# Editing a minibinder against a YlxR domain-containing protein

A histidine sits in the middle of this site on the YlxR domain-containing protein from Lactobacillales, offering a ring that can both pack and hydrogen bond. Its helix carries acidic residues to one side of it, and an arginine and a hydrophobic patch to the other.

Target sequence: MAQRKIPMRKDIVTGEMVPKKELVRVVKNKEGEVSIDPSGKKSGRGAYIHLNVDVAKKAKVDKTFDKTFGISISDDFYDELIAYVDHQVERAKLFGNGK

Starting minibinder: MEKEIKELREAKKKYKKKIRKRLKALRKAKTPKEKKERKFKARDALFYMKIKGMQYKRKLARMGANEEAKKALEEYKKAIEELEKEVEREIAAH

Structure prediction before any mutation:
Amino acid sequence: MAQRKIPMRKDIVTGEMVPKKELVRVVKNKEGEVSIDPSGKKSGRGAYIHLNVDVAKKAKVDKTFDKTFGISISDDFYDELIAYVDHQVERAKLFGNGK
Amino acid sequence: MEKEIKELREAKKKYKKKIRKRLKALRKAKTPKEKKERKFKARDALFYMKIKGMQYKRKLARMGANEEAKKALEEYKKAIEELEKEVEREIAAH
């Protein structure tokens, strides 16, 4: 019996394919502003990482989104991203990941 | 900039009210499941208050924050510190 395939996206930090539900979308809009996109609906160029604190920390160390988007991104944004991911991991333990 | 300062001060008031409402709900929790969830909901509201603060700090810095904006950011930070003490005290007490 054929099983329904789970949507997968590439984690740009690790290069691994990850289920869409386990990803965080970061978007660069047309004005060059970078933000976290919880709904997946924000306009602009999207890039994904695993919902994982170590991956988010590695993104900051490697400046992964700077390289992907071709811009300089402040440490403040990366700190917001790490804090967001940490919080969402904890939320998922209690309520499940409904991303 | 006046708009952003007003928004930050309103957000401070709204988060204070929201967090204290969630702490009231925590005090009424009866089951272990309710306690666990309501403890998280109080921390959840505090977390988003902190994120909003980071976003406004970045926005106001980008705009060239004046002294009133810096004062509003400091007021917001102090409110976070006060509310965090309230949240953690209530969580420790169940």

The binder meets the site with its second helix. Its Asp44 pairs with the target's histidine, His87, and with Arg91, while its Phe40 and Phe47 pack on either side and its Gln55 and Arg58 reach target Glu80. All structures and binding effects here are computed, and none has been measured experimentally. Each step starts from the best design so far, called the working design.

## Step 1: Phe40 to Asp and Arg62 to Tyr

Changing Phe40 to Asp and Arg62 to Tyr makes predicted affinity fall sharply. The original ring lies against target His87, Glu90, Arg91, Leu94 and Phe95, and Arg62 forms a salt bridge with target Glu33. The variant cannot be placed reliably. A carboxylate probably suits that largely nonpolar patch poorly, though either edit could contribute.

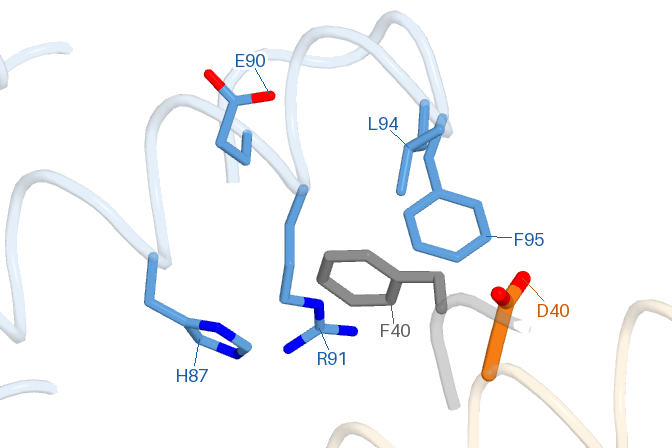
Phe40 to Asp, with the old side chain gray, the new one orange, and target residues including His87, Leu94 and Phe95 blue. Here and below, any dashes link polar atoms that lie close in one sampled model; only those that persist from model to model count as bonds in the text.

## Step 2: Asp44 to Ser and Tyr48 to His

With Asp44 to Ser and Tyr48 to His, predicted affinity is about unchanged. Serine keeps the hydrogen bond to target His87 but gives up the Arg91 salt bridge. The new histidine loses tyrosine's hydrogen bond to target Gln88 and only grazes His87. Those contacts seem dispensable in this combination, but neither edit is kept.

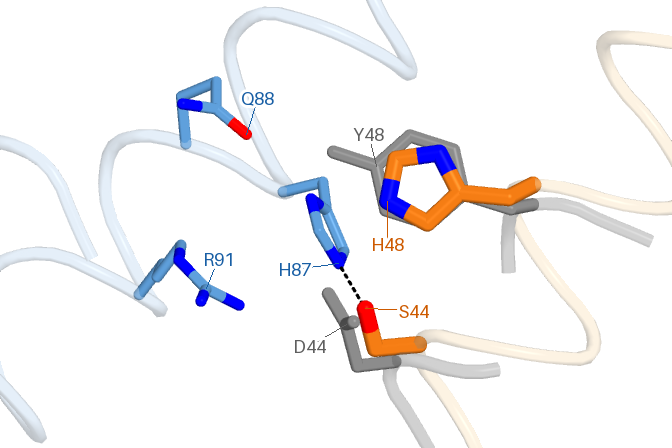
Asp44 to Ser and Tyr48 to His beside target His87, Gln88 and Arg91.

## Step 3: Lys41 to Met

Lys41 to Met gives a better predicted binder. The lysine has no consistent partner on the target, whereas methionine rests against target Phe95. A flexible, uncharged side chain plausibly extends the hydrophobic contact around that ring. Met41 joins the working design.

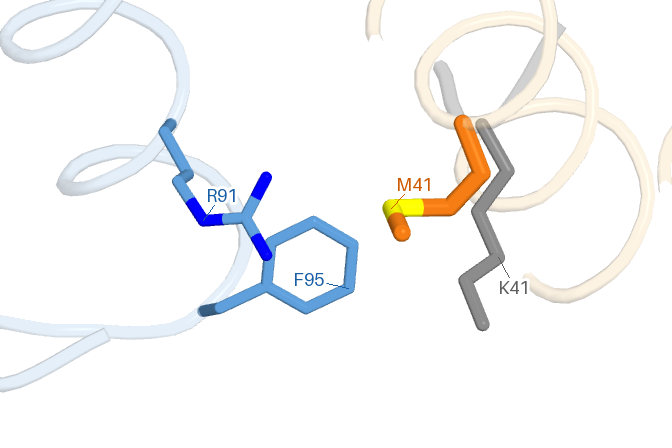
Lys41 to Met near target Arg91 and Phe95.

## Step 4: Asp44 to Leu

The modelled interaction gets much weaker with Asp44 to Leu. Aspartate hydrogen bonds to target His87 and pairs with Arg91. Leucine can do neither, and no dependable binding arrangement emerges. Since serine is tolerated in step 2, the likely trouble is the missing polar partner for His87 or the added nonpolar bulk, more than the lost charge.

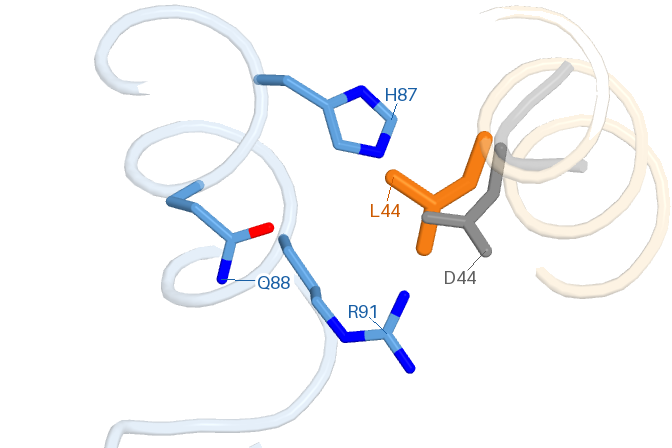
Asp44 to Leu, laid onto the earlier design's pose, with target His87, Gln88 and Arg91.

## Step 5: Phe40 to Tyr and Phe47 to Tyr

Together, Phe40 to Tyr and Phe47 to Tyr are expected to hurt badly. The phenylalanines flank target His87, with Phe47 also lying against target Ala83 and Tyr84. The variant's position on the target is uncertain. Each added hydroxyl needs room and is costly to shield from water, which may explain the loss, but the blame cannot be divided here.

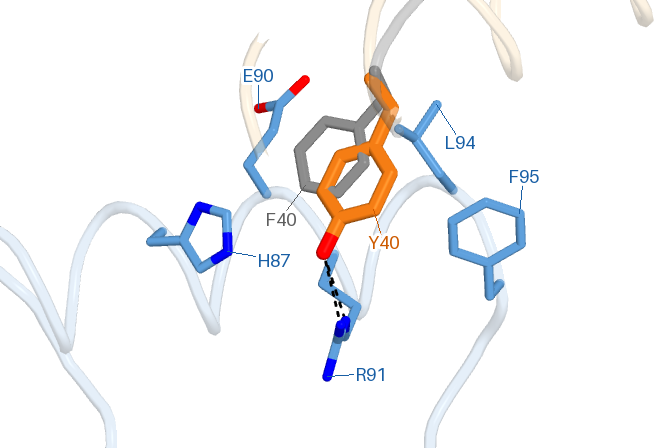
Phe40 to Tyr among target His87, Glu90, Arg91, Leu94 and Phe95.

## Step 6: Phe40 to Leu

Phe40 to Leu alone makes a far poorer predicted binder. Phenylalanine spans the target helix from His87 to Phe95, and with leucine there is no trustworthy model of the complex. Being hydrophobic is apparently insufficient here, and the reach and flat face of the ring probably matter.

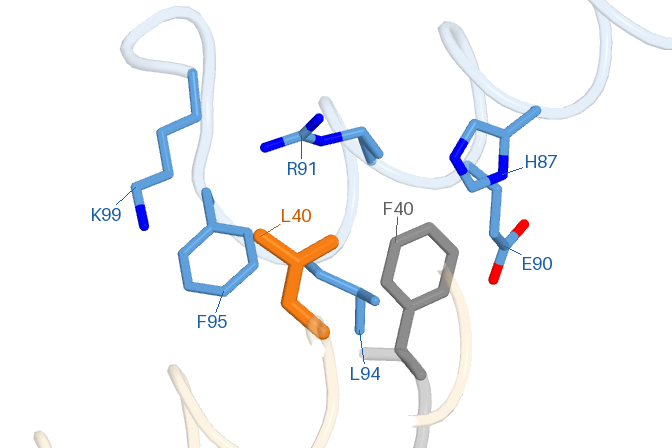
Phe40 to Leu with nearby target residues, including His87, Leu94, Phe95 and Lys99.

## Step 7: Lys36 to Ile and Asp44 to Glu

Predicted affinity rises with Lys36 to Ile and Asp44 to Glu. Glutamate retains the hydrogen bond to target His87 and the salt bridge to Arg91, and its longer chain now also packs against that arginine. Isoleucine only brushes target Leu94, where lysine made fuller contact.

Elsewhere, binder Gln55 gains packing against target Glu80, while Met41 leaves target Phe95 and Tyr48 leaves target His87. Both edits carry forward, although this step alone cannot apportion the credit.

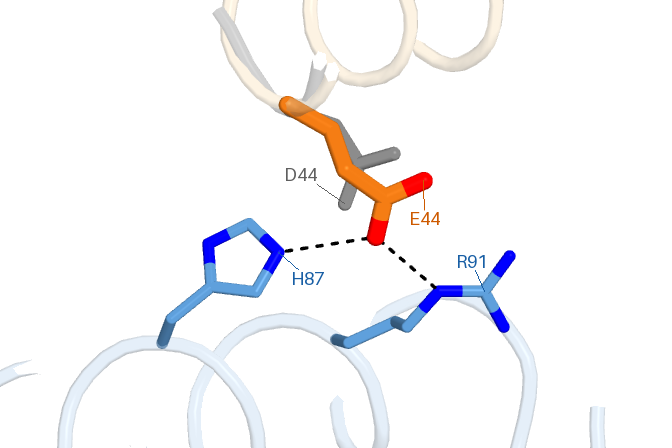
Asp44 to Glu facing target His87 and Arg91.

## Step 8: Glu44 to Asp

Changing Glu44 to Asp lowers predicted affinity. The hydrogen bond and salt bridge survive, but the packing against target Arg91 disappears, and the return of binder Met41 to target Phe95 does not compensate. Because Ile36 stays, this comparison isolates position 44: glutamate's extra methylene seems useful for lying along the arginine. The working design keeps Glu44.

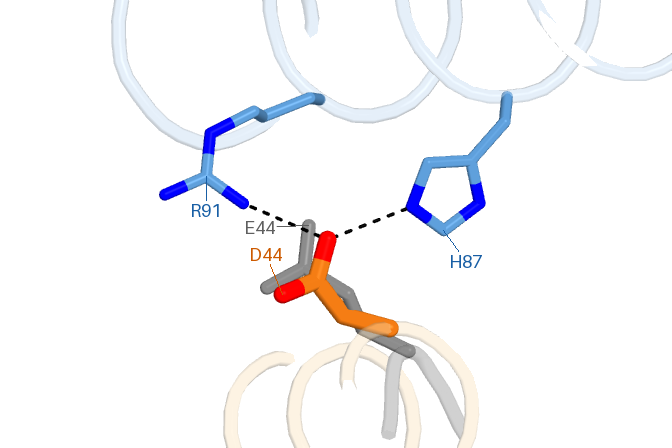
Glu44 to Asp facing target His87 and Arg91.

## Step 9: Leu23 to Phe and Ile51 to Leu

The modelled interaction gets stronger with Leu23 to Phe and Ile51 to Leu. Position 51 switches from target Glu80 to Tyr84, whose ring is plausibly a better neighbour for a hydrocarbon side chain. Position 23, in the binder's first helix, has no regular target contact before or after, so any effect there is presumably indirect. The edits are kept as a pair, their separate contributions unknown.

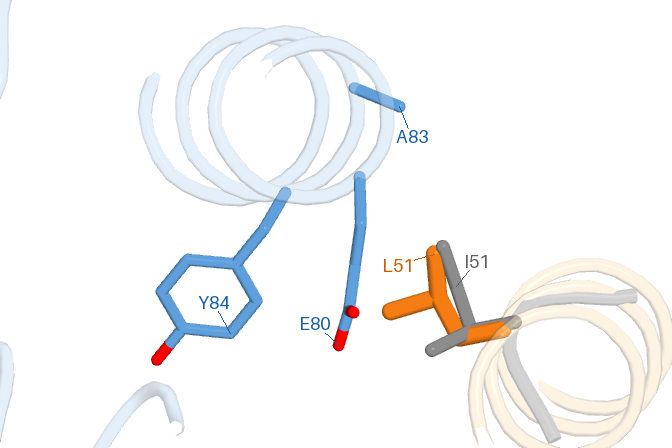
Ile51 to Leu beside target Glu80, Ala83 and Tyr84.

## Step 10: Phe47 to Leu

After Phe47 to Leu, predicted affinity is much lower. Leucine still meets target Tyr84 and His87 but misses Ala83. Binder Tyr48 and Gln55 also lose their hydrogen bonds to target Gln88 and Glu80, while new contacts appear with target Tyr84, Phe77 and Glu33. This suggests that the ring helps seat the whole helix.

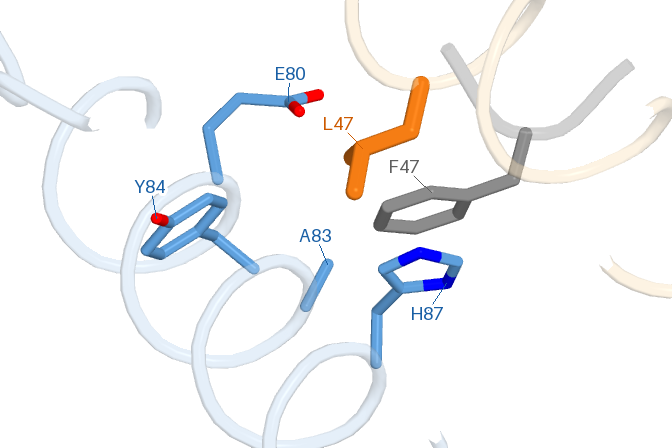
Phe47 to Leu with target Glu80, Ala83, Tyr84 and His87.

## Step 11: Phe40 to Tyr

On its own, Phe40 to Tyr greatly weakens the modelled interaction. Tyrosine keeps most of the packing and even hydrogen bonds to target His87, but it loses Glu90, and binder Leu51 comes away from target Tyr84. Accommodating the hydroxyl may displace the ring, costing more than the new hydrogen bond returns.

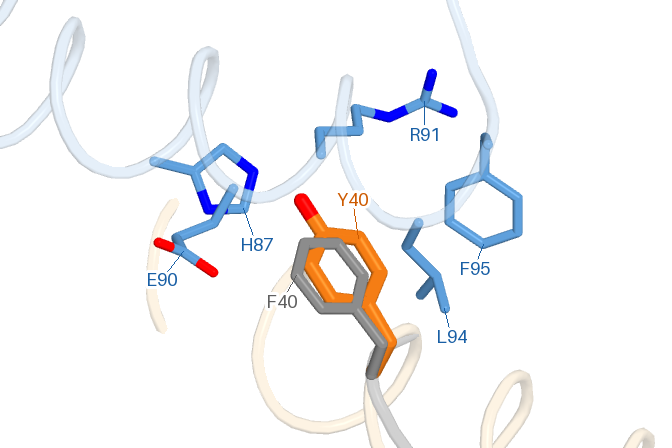
Phe40 to Tyr beside target His87, Glu90, Arg91, Leu94 and Phe95.

## Step 12: Phe47 to Tyr and Gln55 to Ala

Predicted affinity falls steeply when Phe47 to Tyr is combined with Gln55 to Ala. No convincing complex results, so only the old contacts offer clues. Tyrosine may bring a hydroxyl into the snug packing at target Ala83 and Tyr84, and alanine cannot reproduce glutamine's hydrogen bond to target Glu80. Either or both could be responsible.

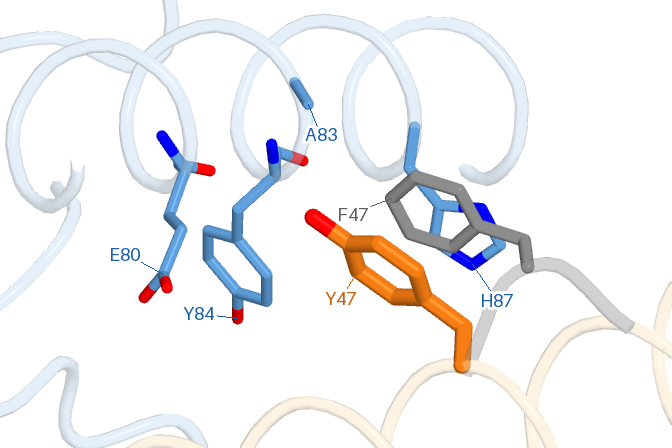
Phe47 to Tyr near target Glu80, Ala83, Tyr84 and His87.

## Step 13: Glu44 to Trp and Phe47 to Val

Glu44 to Trp with Phe47 to Val yields a much poorer predicted binder. A bulky ring replaces the carboxylate serving target His87 and Arg91, and a short, branched side chain replaces the ring over target Ala83 and Tyr84. Crowding beside a cavity is a reasonable guess, but the variant's placement is too uncertain to confirm it.

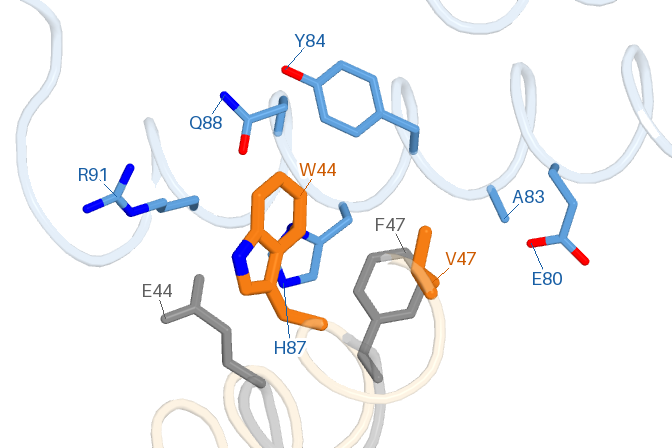
Glu44 to Trp and Phe47 to Val opposite target residues including Ala83, Tyr84, His87 and Arg91.

## Step 14: Phe47 to Met and Arg58 to Lys

Pairing Phe47 to Met with Arg58 to Lys is expected to hurt a great deal. Methionine, like leucine, keeps target Tyr84 and His87 but loses Ala83. Lysine preserves the positive charge, yet trades arginine's contact with target Phe77 and salt bridge to Glu80 for a hydrogen bond to the backbone of target Val34.

Binder Tyr48 and Gln55 lose their hydrogen bonds, and contacts appear with target Pro38 and Glu31, suggesting that the helix has shifted.

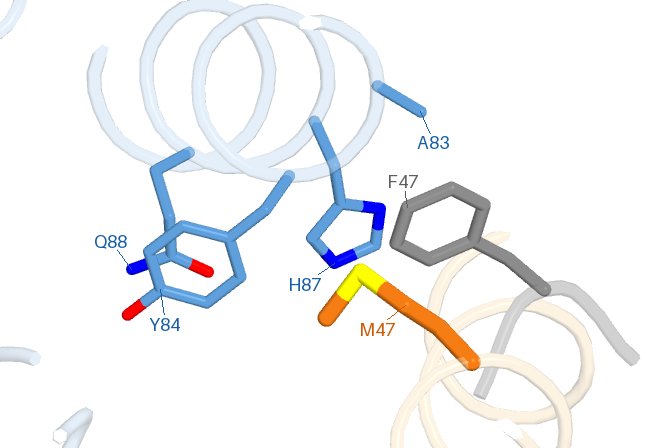
Phe47 to Met with target Ala83, Tyr84, His87 and Gln88.

## Step 15: Arg58 to Ser

Arg58 to Ser brings a large fall in predicted affinity. Arginine lies against target Phe77 and pairs with Glu80, while serine merely skims Asp76. Binder Leu51 also loses target Tyr84. This acidic end of the site appears to favor arginine's combination of length, charge and a flat guanidinium group.

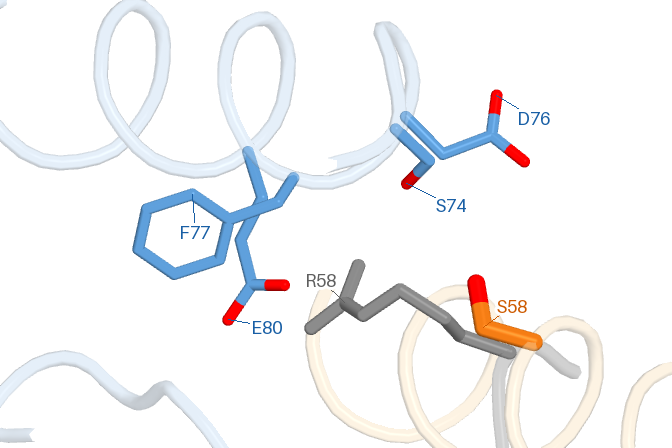
Arg58 to Ser near target Ser74, Asp76, Phe77 and Glu80.

## Step 16: Phe47 to Leu and Arg58 to Ser

With both Phe47 to Leu and Arg58 to Ser, the modelled interaction gets weaker. Leucine again misses target Ala83, serine only grazes target Glu33, and the hydrogen bonds from binder Tyr48 and Gln55 vanish. The loss is milder than with either edit alone. Binder Lys50, Met54 and Lys59 pick up target Glu80, Phe77 and Glu33 respectively, but these contacts do not clearly explain the difference.

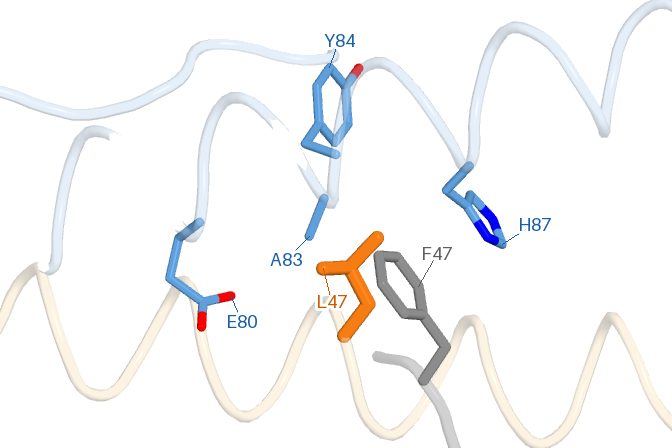
Phe47 to Leu beside target Glu80, Ala83, Tyr84 and His87.

## Step 17: Ala11 to Leu and Gly53 to Ala

Predicted affinity is higher with Ala11 to Leu and Gly53 to Ala. Neither position consistently touches the target before or after, though binder Arg58 gains packing against target Asp76. Alanine favors helices more than glycine does and may steady the binding helix, while leucine may improve packing around the first helix. Both enter the working design, with no way to credit either alone.

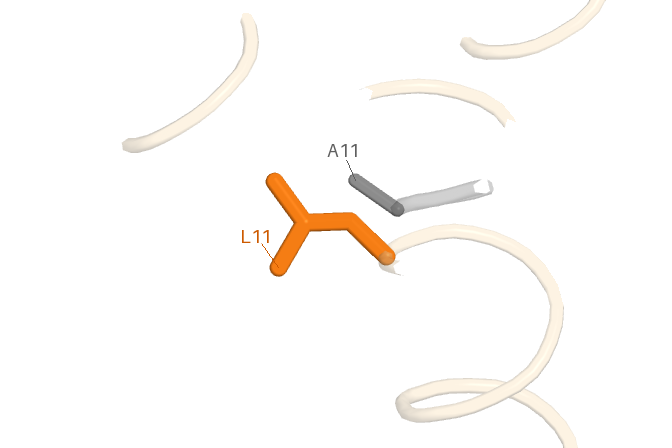
Ala11 to Leu, with no target residue close enough to be drawn.

## Step 18: Glu37 to Met and Arg58 to Ser

The combination of Glu37 to Met and Arg58 to Ser leaves predicted affinity far lower. Methionine rests against target Phe95, as glutamate does. Serine gives up target Phe77 and the Glu80 salt bridge and hardly reaches Asp76, while binder Leu51 gains contact with Glu80. Given step 15, the missing arginine is the likelier cause.

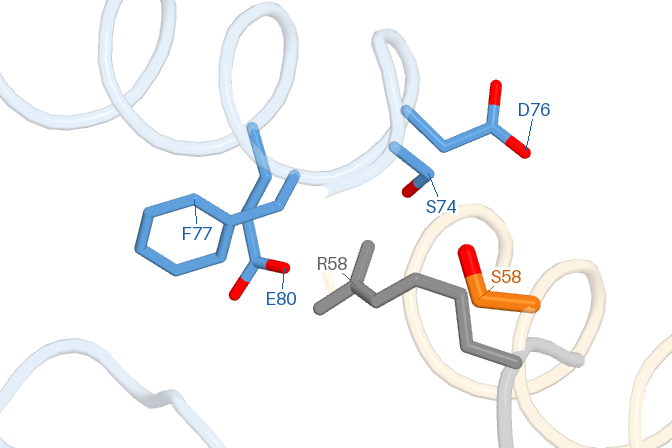
Arg58 to Ser opposite target Ser74, Asp76, Phe77 and Glu80.

## Step 19: Glu37 to Gln and Phe40 to Leu

Glu37 to Gln and Phe40 to Leu make the modelled interaction much weaker. Glutamine lets go of target Phe95, and leucine covers only Leu94 and Phe95, missing His87, Glu90 and Arg91. Binder Glu44 also loses its hydrogen bond to target His87, while Leu51 picks up target Glu80. The shrunken contact at position 40 fits step 6, although glutamine may add to the loss.

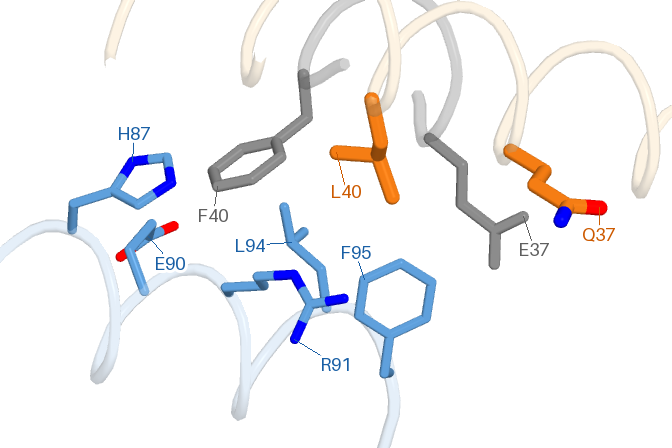
Phe40 to Leu and Glu37 to Gln with target His87, Glu90, Arg91, Leu94 and Phe95.

## The resulting design

The best design overall is the one from step 17, a far better predicted binder than the start, with a confidently modelled interface. It carries Ala11 to Leu, Leu23 to Phe, Lys36 to Ile, Lys41 to Met, Asp44 to Glu, Ile51 to Leu and Gly53 to Ala.

Final sequence: MEKEIKELRELKKKYKKKIRKRFKALRKAKTPKEKIERKFMAREALFYMKLKAMQYKRKLARMGANEEAKKALEEYKKAIEELEKEVEREIAAH

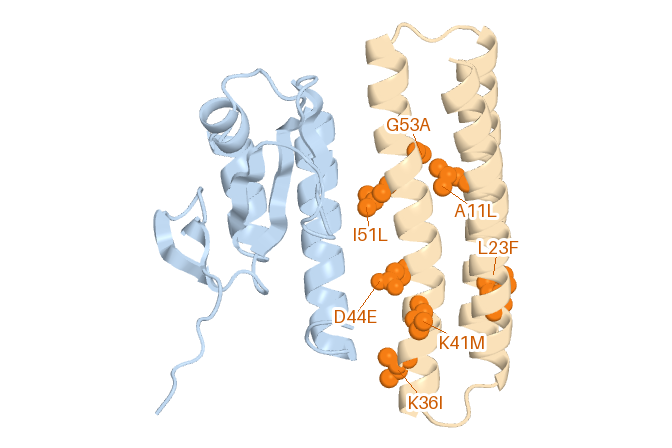
The whole final complex, with the target pale blue, the binder pale orange and the side chains that differ from the start as orange spheres.

## What this target wants from a binder

The predictions favor a helix that brackets target His87 with phenylalanines. Binder Phe40 covers the surface out to target Leu94 and Phe95, and Phe47 covers target Ala83 and Tyr84. Between them, position 44 does best with glutamate, which hydrogen bonds to His87 and forms a salt bridge with Arg91.

At the acidic end, the models favor arginine at position 58, lying against target Asp76 and Phe77 and pairing with Glu80. Binder Glu37, Tyr48, Met54, Gln55 and Arg62 complete the interface, though none is tested alone. Hydrophobic or helix-favoring edits around this core are worth exploring, but Ile36, Met41 and Leu51 have no firm target contact in the final model, so their roles remain uncertain.

The predictions argue against leucine or tyrosine at position 40, leucine at 47, a large hydrophobic residue at 44 and a short side chain at 58. Other replacements for Phe47, and lysine for Arg58, also fare poorly, though only tried alongside other edits. The favored course is to keep both phenylalanines, the glutamate and the arginine, and to make changes around them.